# Fitting a nanobody to the helical face of a DUF3572 protein

An arginine stood out on the target's surface, offering a charged tip for a salt bridge and a long stem for nonpolar packing. It belonged to a largely helical site on the DUF3572 domain-containing protein of Aureimonas ureilytica, and the binder was a nanobody. Every structure and binding effect described here was computed, not measured.

Target sequence: MRDRKTRSGKDAETIGIEALSFLASDQDLMQRFLDVTGIEADEVRTLVSHQSFFVGVLDFISAHEPTLMTFCGFAALQPDEVSNARRKLDAGW

Starting nanobody: QVQLQESGGGLVQAGGSLRLSCAASGSDIILLLSGWYRQAPGKEREFVATIAVFGRTNYADSVKGRFTISRDNAKNTVYLQMNSLKPEDTAVYYCAVQGLLFGGSISGAQYWGQGTQVTVSS

Backbone model:
């Protein structure tokens, strides 16, 4: 029996960027992210140059399973691709 | 409110070079992911290259080693340097970006350019 799981093939940076785009598509979700992390809205301009910011984005999404599953649908990802991307971004590689 | 304008297309002989530009204008925007796609007559649009806000690049196998994507953050412009062009590279080239817009709140959107024709003669 062949493996039926469809994988996106997206690299970790793309997944992180799509996660931020997902947050930005929902103003309430984006505001909750900023509130939880203590980030001011205008700080985002600088933070998007840093991989550690995107680790925080993925952590926020993953902390709430319904949000994670909605993001996976949005980005056509499997949940393990999200956890793998988070690990790669955190490692700095 | 954001517009992407491609430029730099044209007619070139095989083996030649062209540099495409894609300038983003209109709103206060940061380009998170920028890319080039192309569509030849009778074919589906295909991925060519992307560059992330970090600078990480990805290329289609058919263009690796010949094409280079780059960006200029000060000008909100992304470039595609195309060397060693082949007739098979003939297509309309489209710029596409995923951006963050800054206004009263942060929002995200995807934008596409209108396309620029590249024709490579043998």
């Amino acid at each position: 029996m062949r493996d039926r799981k469809t994988r996106s093939g997206k690299d970790a940076e793309t997944i992180g960027i799509e996660a931020l785009s997902f947050l930005a598509s929902d103003q309430d979700l984006m505001q909750r992210f900023l509130d939880v992390t203590g980030i001011e809205a205008d700080e985002v301009r600088t933070l998007v140059s840093h991989q550690s910011f995107f680790v925080g984005v993925l952590d926020f999404i993953s902390a709430h399973e319904p949000t994670l599953m909605t993001f996976c649908g949005f980005a056509a990802l499997q949940p393990d691709e999200v956890s793998n991307a988070r690990r790669k971004l955190d490692a700095g590689w | 409110q954001v517009q992407l304008q491609e430029s730099g297309g044209g007619l070139v002989q095989a083996g030649g070079s062209l540099r495409l530009s894609c300038a983003a204008s209109g709103s206060d925007i940061i380009l998170l992911l920028s890319g080039w796609y192309r569509q030849a007559p009778g074919k589906e649009r295909e991925f060519v290259a992307t560059i992330a806000v970090f600078g990480r690049t990805n290329y289609a196998d058919s263009v690796k080693g010949r094409f280079t994507i780059s960006r200029d953050n000060a000008k909100n412009t992304v470039y595609l340097q195309m060397n060693s062009l082949k007739p098979e590279d003939t297509a309309v080239y489209y710029c596409a970006v995923q951006g963050l817009l800054f206004g009263g709140s942060i929002s995200g959107a995807q934008y596409w350019g209108q396309g620029t024709q590249v024709t490579v003669s043998s």

Residues are numbered sequentially along each chain, not by an antibody scheme. In the starting model, the binder's CDR1 loop met that arginine, Arg45, through a salt bridge from Asp28 and packing from Ile30. CDR2 reached target Asp11 and Glu13, while CDR3 covered target Leu20, Met30 and Val44. Every swap was made in the binder, and each variant was compared with the parent sequence, the best design up to that point.

## CDR2 beside target Glu13 and Val48

V53I with R56N in CDR2 was predicted to favor binding. Binder Ile53 rested on target Val48 as valine had, with an extra carbon to offer. Binder Asn56 still lay against target Glu13 but lost the arginine's salt bridge, and farther away, binder Gly108 gained a backbone-to-backbone hydrogen bond with target Ala24. Exposed salt bridges often contribute little because water competes for both charges, which may explain why this one was expendable. Both swaps entered the parent sequence.

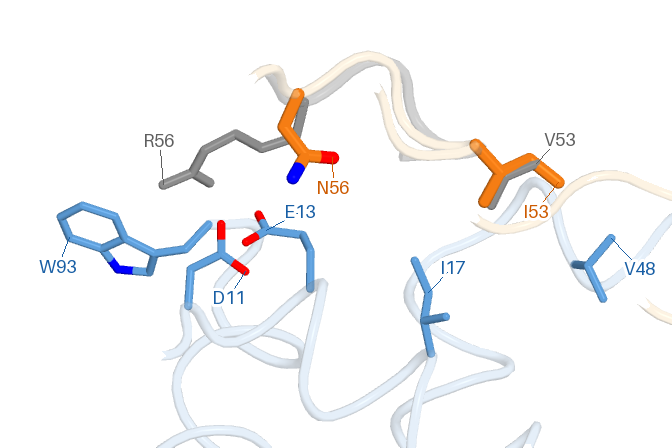
R56N and V53I near target Asp11, Glu13, Ile17 and Val48, with old side chains in gray, new ones in orange and target residues in blue. Throughout, dashed lines are the polar contacts of just the one model drawn; the discussion ignores those that don't recur across predictions.

For the I53E and S107G variant, the computed verdict was detrimental. Binder Glu53 only grazed target Ile17, Val48 and Ser49, where isoleucine had packed against Val48. Binder position 107 stayed at the fringe of target Ala24. Putting a charge beside a nonpolar patch was the likelier cost, and neither swap was kept.

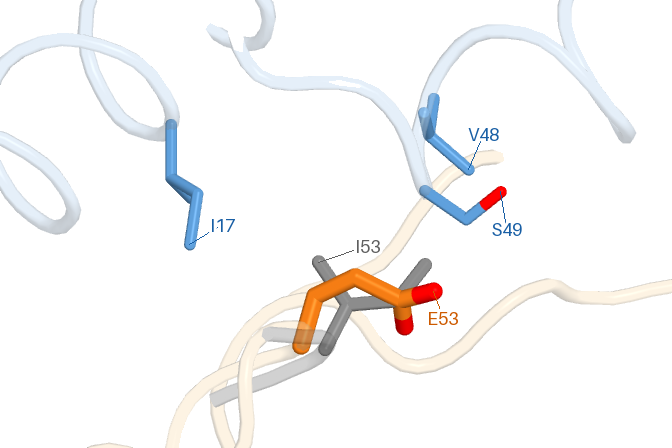
I53E beside target Ile17, Val48 and Ser49.

## The nonpolar patch and its borders

Modeled next was I30Y with F102W, which appeared to impair binding severely. In the parent sequence, binder Ile30 lay against target Arg45 and Val48, and binder Phe102 against target Val44 and Arg45. The variant could not be placed reliably on the target, so its contacts were unknown. The larger side chains may have crowded the space around the arginine.

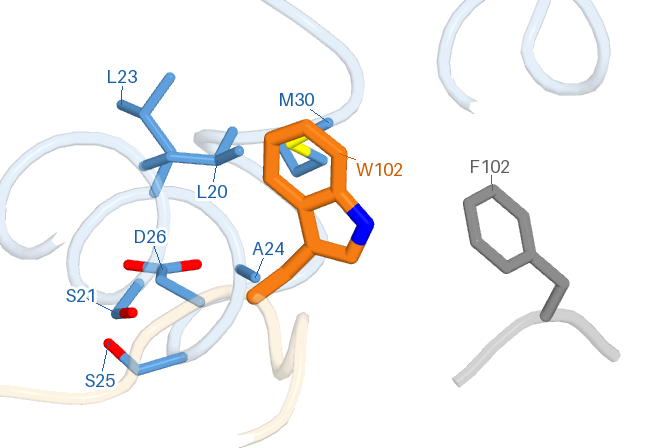
F102W, with the variant laid onto the earlier design's pose, shown with target Leu20, Ser21, Ala24 and Met30.

N58K with I106V appeared inconsequential for predicted binding. Binder Lys58 formed a salt bridge with target Asp11, which asparagine had only brushed. Binder Val106 preserved isoleucine's packing against target Met30, Ala41 and Val44 and added a backbone hydrogen bond to Gln27, but binder Gln98 lost its hydrogen bond to target Ser21. Gains and losses may have canceled, and the parent sequence stood.

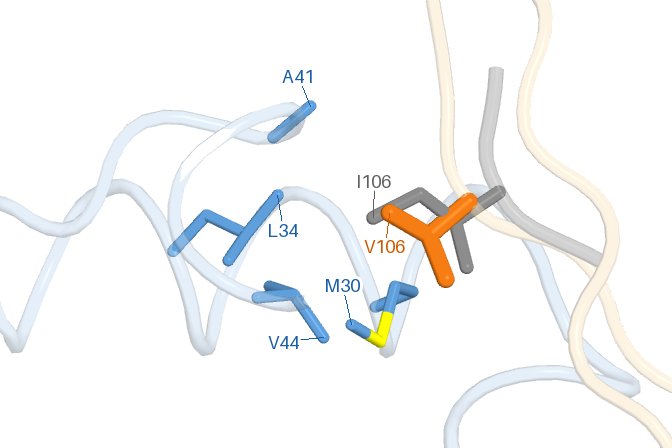
I106V among target Met30, Leu34, Ala41 and Val44.

Within CDR3, L100F with S105A was predicted to disfavor binding strongly. Binder Leu100 had rested on target Leu20, while binder Ser105 had scarcely reached target Gln27. No dependable arrangement emerged for the variant. A rigid ring may fit poorly where a branched leucine sat, even though both are hydrophobic, but the pairing left the cause open.

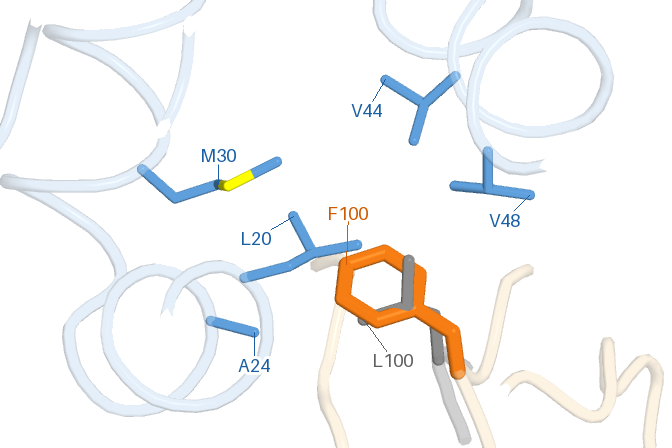
L100F near target Leu20, Ala24, Met30, Val44 and Val48.

The A52N and I106N variant was judged detrimental in the prediction. Binder Asn52, replacing an alanine that skimmed target Ile17, hydrogen-bonded to target Glu13, as binder Asn56 now did too. However, binder Asn106 made no lasting contact where isoleucine had covered target Met30, Ala41 and Val44, and the backbone bond from binder Gly108 to target Ala24 disappeared. The new polar bonds apparently could not repay those losses.

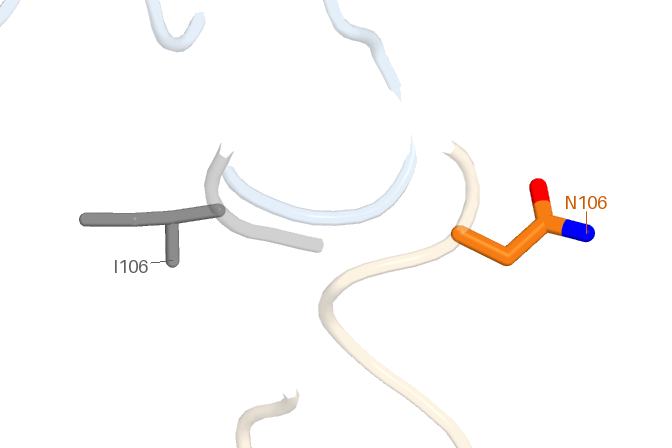
I106N, with the old binder laid onto the new pose and no target residue close enough to draw.

When N58S and F102H were modeled together, they appeared to impair binding. Binder position 58 lost its faint contact with target Asp11. Binder His102 lay against target Asp42 instead of Val44 and Arg45, and binder Ile30 slipped off target Val48. Histidine is smaller and more polar than phenylalanine, so it was probably a poorer cover for the valine and the arginine's stem.

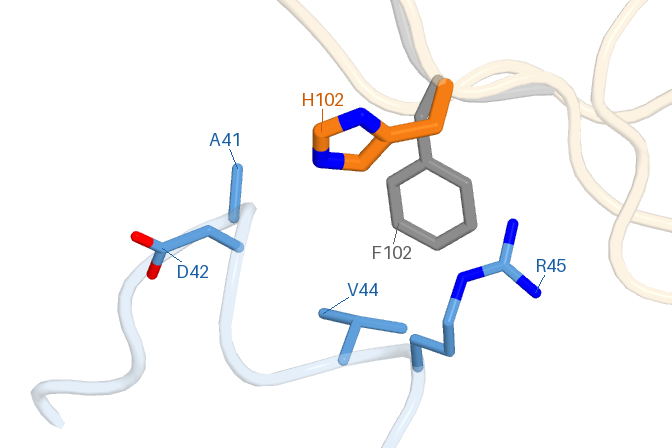
F102H beside target Ala41, Asp42, Val44 and Arg45.

The combination of A52M, L100F and F102K appeared highly detrimental to predicted binding. It altered the binder's light touch on target Ile17 and its packing against Leu20, Val44 and Arg45, and yielded no trustworthy complex. Phenylalanine at binder position 100 was again a suspect, as was a charged lysine in place of the ring at 102, but neither was tested alone.

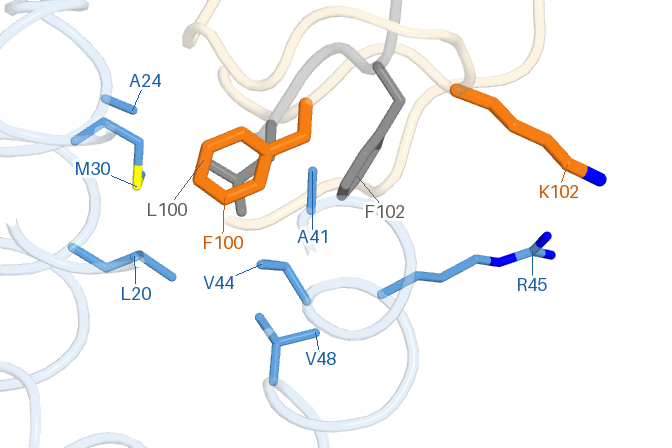
L100F and F102K near target Leu20, Met30, Val44, Arg45 and Val48.

## The polar rim, from target Ser21 to Glu13

Q98L with G108A in CDR3 was computed to disfavor binding sharply. Binder Gln98 had hydrogen-bonded to target Ser21, and the backbone of binder Gly108 to that of target Ala24. Leucine cannot make glutamine's side-chain bond, and alanine restricts a backbone more than glycine does. With the variant's placement uncertain, the contacts could not show which mattered.

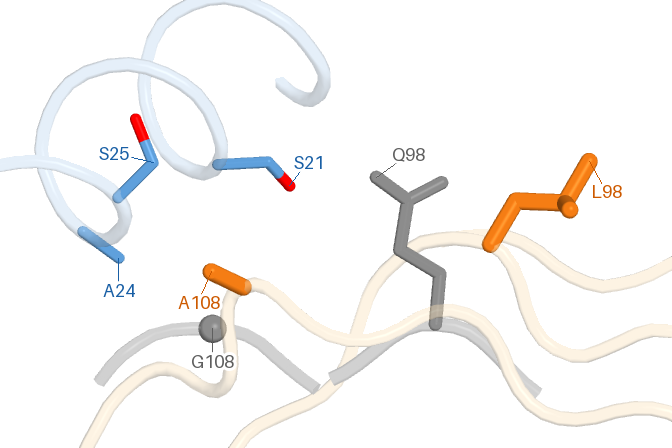
G108A and Q98L beside target Ser21, Ala24 and Ser25.

For F54S, N56S and S105Y together, the predicted verdict was beneficial. Binder Phe54 had spread across target Glu13, Ser49, His50, Gln51 and the target's own Phe54. Now binder Ser54 hydrogen-bonded to Glu13, as did Ser56, where asparagine had simply packed. Binder Tyr105 settled against target Gln27, which serine had hardly reached, although binder Ile30 lost target Val48. Small hydroxyl donors suit a carboxylate, and tyrosine has a longer reach, so either feature could have helped. All three swaps joined the parent sequence.

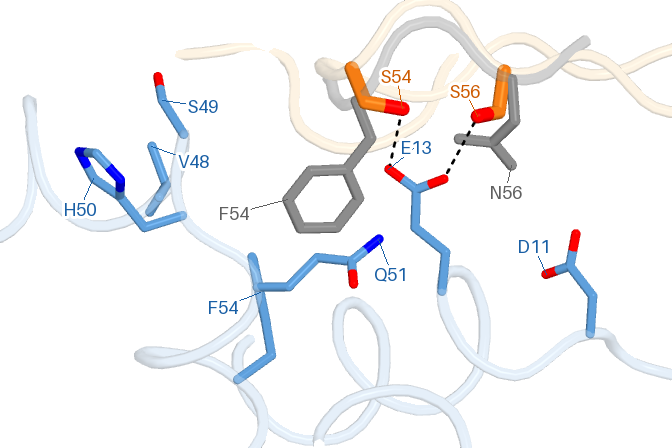
F54S and N56S near target Asp11, Glu13, Ser49, His50, Gln51 and Phe54.

## Target Ile17 and the surrounding surface

The next model carried L32A, A52D and L100Y, and binding appeared greatly impaired. In the parent sequence, binder Leu32 nestled among target Ile17, Leu20 and Val48, binder Ala52 now lay against target Glu13, and binder Leu100 met target Leu20. The variant found no convincing position. Each swap carried a plausible cost: a cavity at 32, charge repulsion at 52 and crowding at 100.

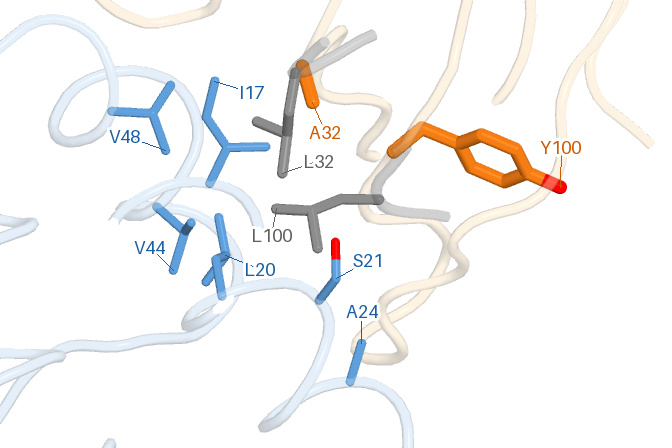
L32A and L100Y near target Ile17, Leu20, Ala24, Val44 and Val48.

N58G with I106V appeared to make little difference to predicted binding. Glycine gave up the hydrogen bond that binder Asn58 made to target Asp11 in this parent sequence, while binder Val106 again covered target Met30, Ala41 and Val44. Since valine had now been neutral alongside both lysine and glycine at 58, the Asp11 contact probably counted for little. Neither swap was carried forward.

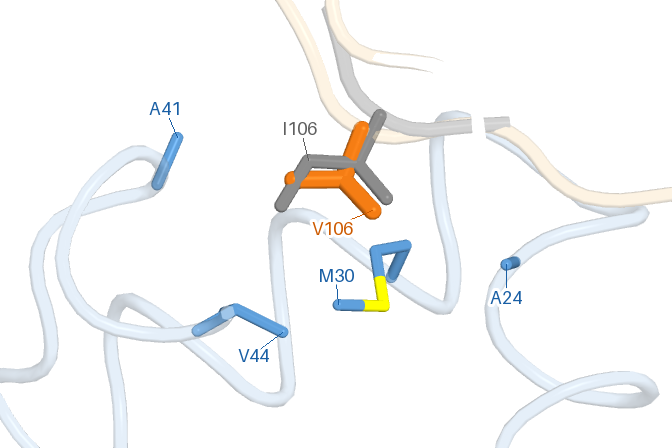
I106V among target Ala24, Met30, Ala41 and Val44.

Within CDR2, A52F with S56W was predicted to disfavor binding heavily. Both original residues had met target Glu13, the alanine through packing and the serine through a hydrogen bond. No reliable complex was obtained. Two large rings may have been too much to accommodate around one glutamate.

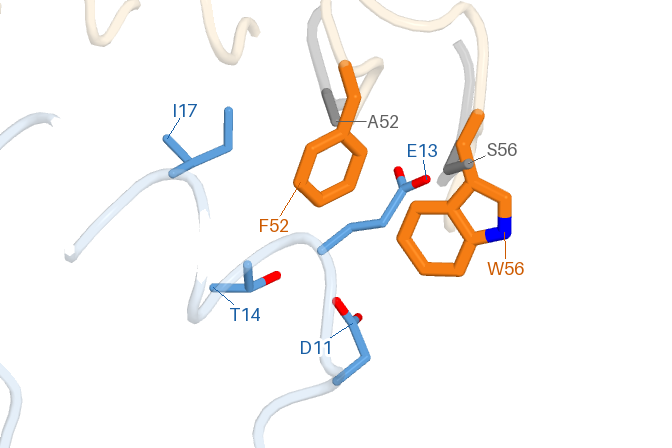
A52F and S56W near target Asp11, Glu13, Thr14 and Ile17.

The computed verdict on A52L with S107T was beneficial. Binder Leu52 kept alanine's contact with target Glu13 and extended onto Ile17, whereas binder Thr107, like serine, only skimmed target Ala24. The added nonpolar packing made leucine the likelier contributor. Asparagine, methionine, aspartate and phenylalanine at 52 had all appeared in poorer variants, but always with other swaps, so leucine was not shown to be the only fit. Both swaps passed into the parent sequence.

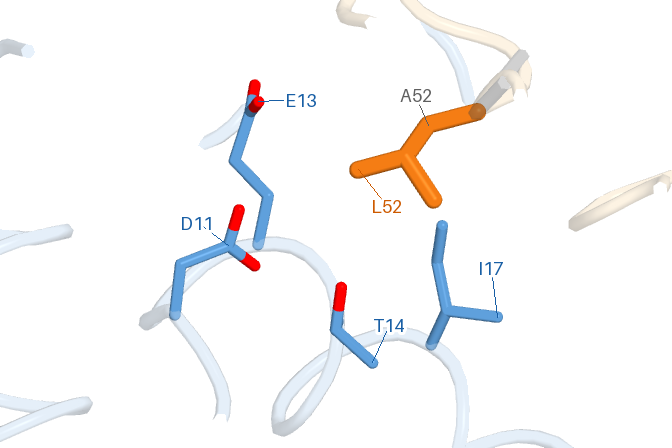
A52L beside target Asp11, Glu13, Thr14 and Ile17.

Modeling L32F with T107N suggested severely impaired binding. Binder Leu32 had fitted against target Ile17, Leu20 and Val48, while binder Thr107 had only a glancing contact with target Ala24. The variant could not be positioned with any certainty. Its ring may have been too broad for the space that leucine occupied.

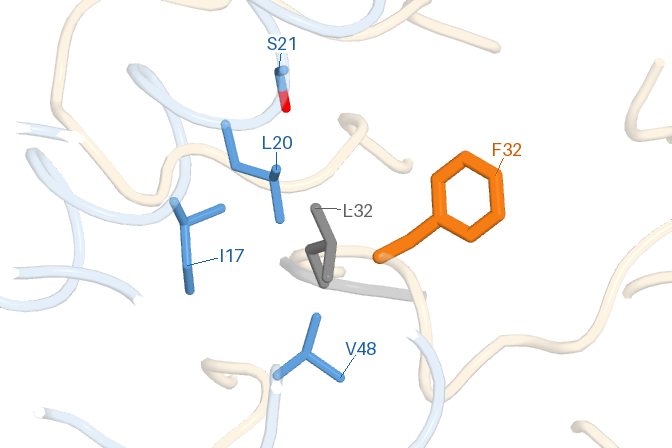
L32F, with the variant laid onto the earlier design's pose, near target Ile17, Leu20, Ser21 and Val48.

L32Q with T107M appeared strongly detrimental to computed binding. Binder Gln32 retained target Ile17 but lost Leu20 and Val48, and binder Ile53 also came away from Val48. Binder Met107 merely brushed target Ala24 and Gln27. Glutamine is close to leucine in size, so its polar amide was the probable problem. Smaller, larger and more polar replacements at 32 had all accompanied steep predicted losses, suggesting that both shape and hydrophobicity mattered.

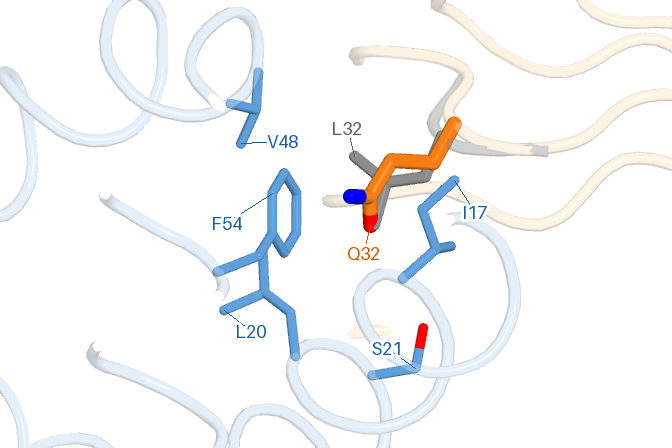
L32Q near target Ile17, Leu20, Ser21, Val48 and Phe54.

## CDR3 beside target Ala24

G104V with G108A in CDR3 was predicted to favor binding. Binder position 104 had no persistent target contact before or after. Binder Ala108 kept the backbone bond to target Ala24 and added packing against Ser21, Ala24 and Ser25. Its methyl group plausibly filled a shallow space, though valine might also have shaped the loop. Both swaps joined the parent sequence. In hindsight, Q98L became the likelier culprit in the earlier G108A variant, although the surrounding sequence had changed since then.

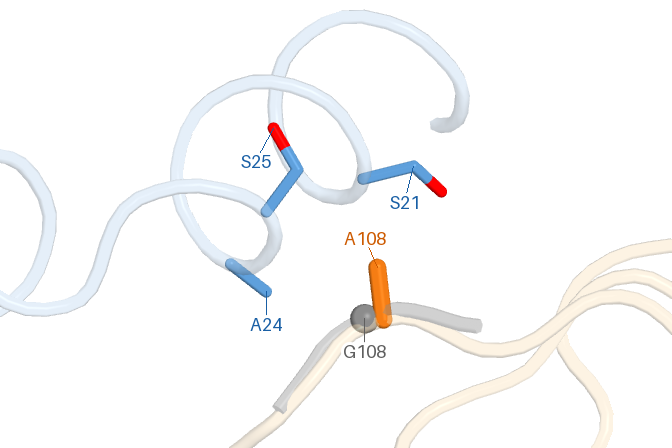
G108A beside target Ser21, Ala24 and Ser25.

For G99A with L101E, the predicted verdict was inconsequential. Neither binder position engaged the target steadily in either form. Elsewhere, binder Ile30 regained target Val48, while binder Ala108 lost its backbone bond to target Ala24. These indirect shifts may have offset each other, and the parent sequence was retained.

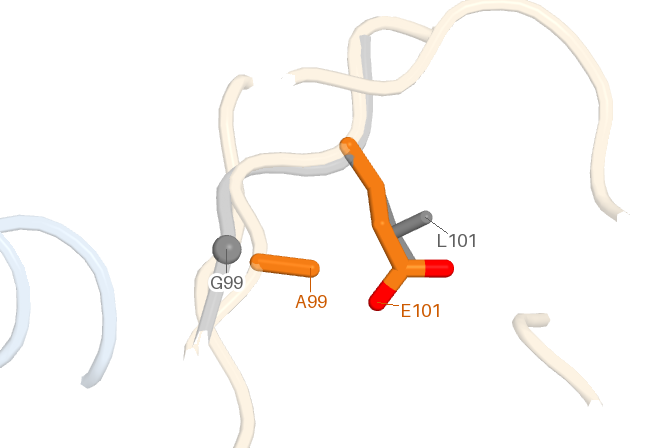
G99A and L101E, with no target residue close enough to draw.

## The whole interface

The best design carried A52L, V53I, F54S, R56S (by way of asparagine), G104V, S105Y, S107T and G108A. It was predicted to be a far better binder than the starting nanobody, and its interface was modeled with confidence.

Final nanobody: QVQLQESGGGLVQAGGSLRLSCAASGSDIILLLSGWYRQAPGKEREFVATILISGSTNYADSVKGRFTISRDNAKNTVYLQMNSLKPEDTAVYYCAVQGLLFGVYITAAQYWGQGTQVTVSS

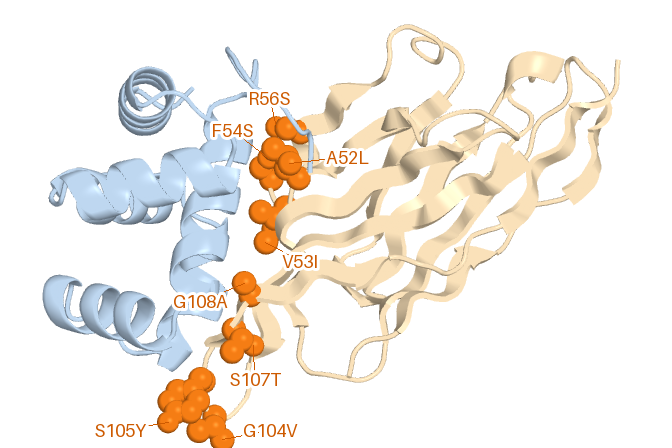
The whole final complex, with the target in pale blue, the binder in pale orange and side chains that differ from the start as orange spheres.

The predictions favored a closely fitted nonpolar center. Binder Leu32 covered target Ile17, Leu20 and Val48, supported by binder Leu52 on Glu13 and Ile17, Ile53 on Val48, and Leu100 on Leu20. Isoleucine or valine at binder position 106 suited target Met30, Ala41 and Val44. Target Arg45 was held by the binder's acidic Asp28, which was never varied, and by its nonpolar Ile30 and Phe102.

Around that center, the models favored small hydrogen-bond donors at binder positions 54 and 56 for target Glu13, tyrosine at 105 for target Gln27, and alanine at 108 with its backbone bonded to target Ala24. Binder Gln98 seemed worth keeping, while positions 58, 99 and 101 appeared more permissive.

Because swaps always came in groups, the warnings remained inferences. The predictions argued against polar or charged side chains at binder positions 32, 53, 102 and 106, against shrinking Leu32, and against introducing or enlarging rings at 30, 32, 100 and 102, or at 52 and 56 together. They favored preserving the central packing and adding modest, well-matched contacts around it.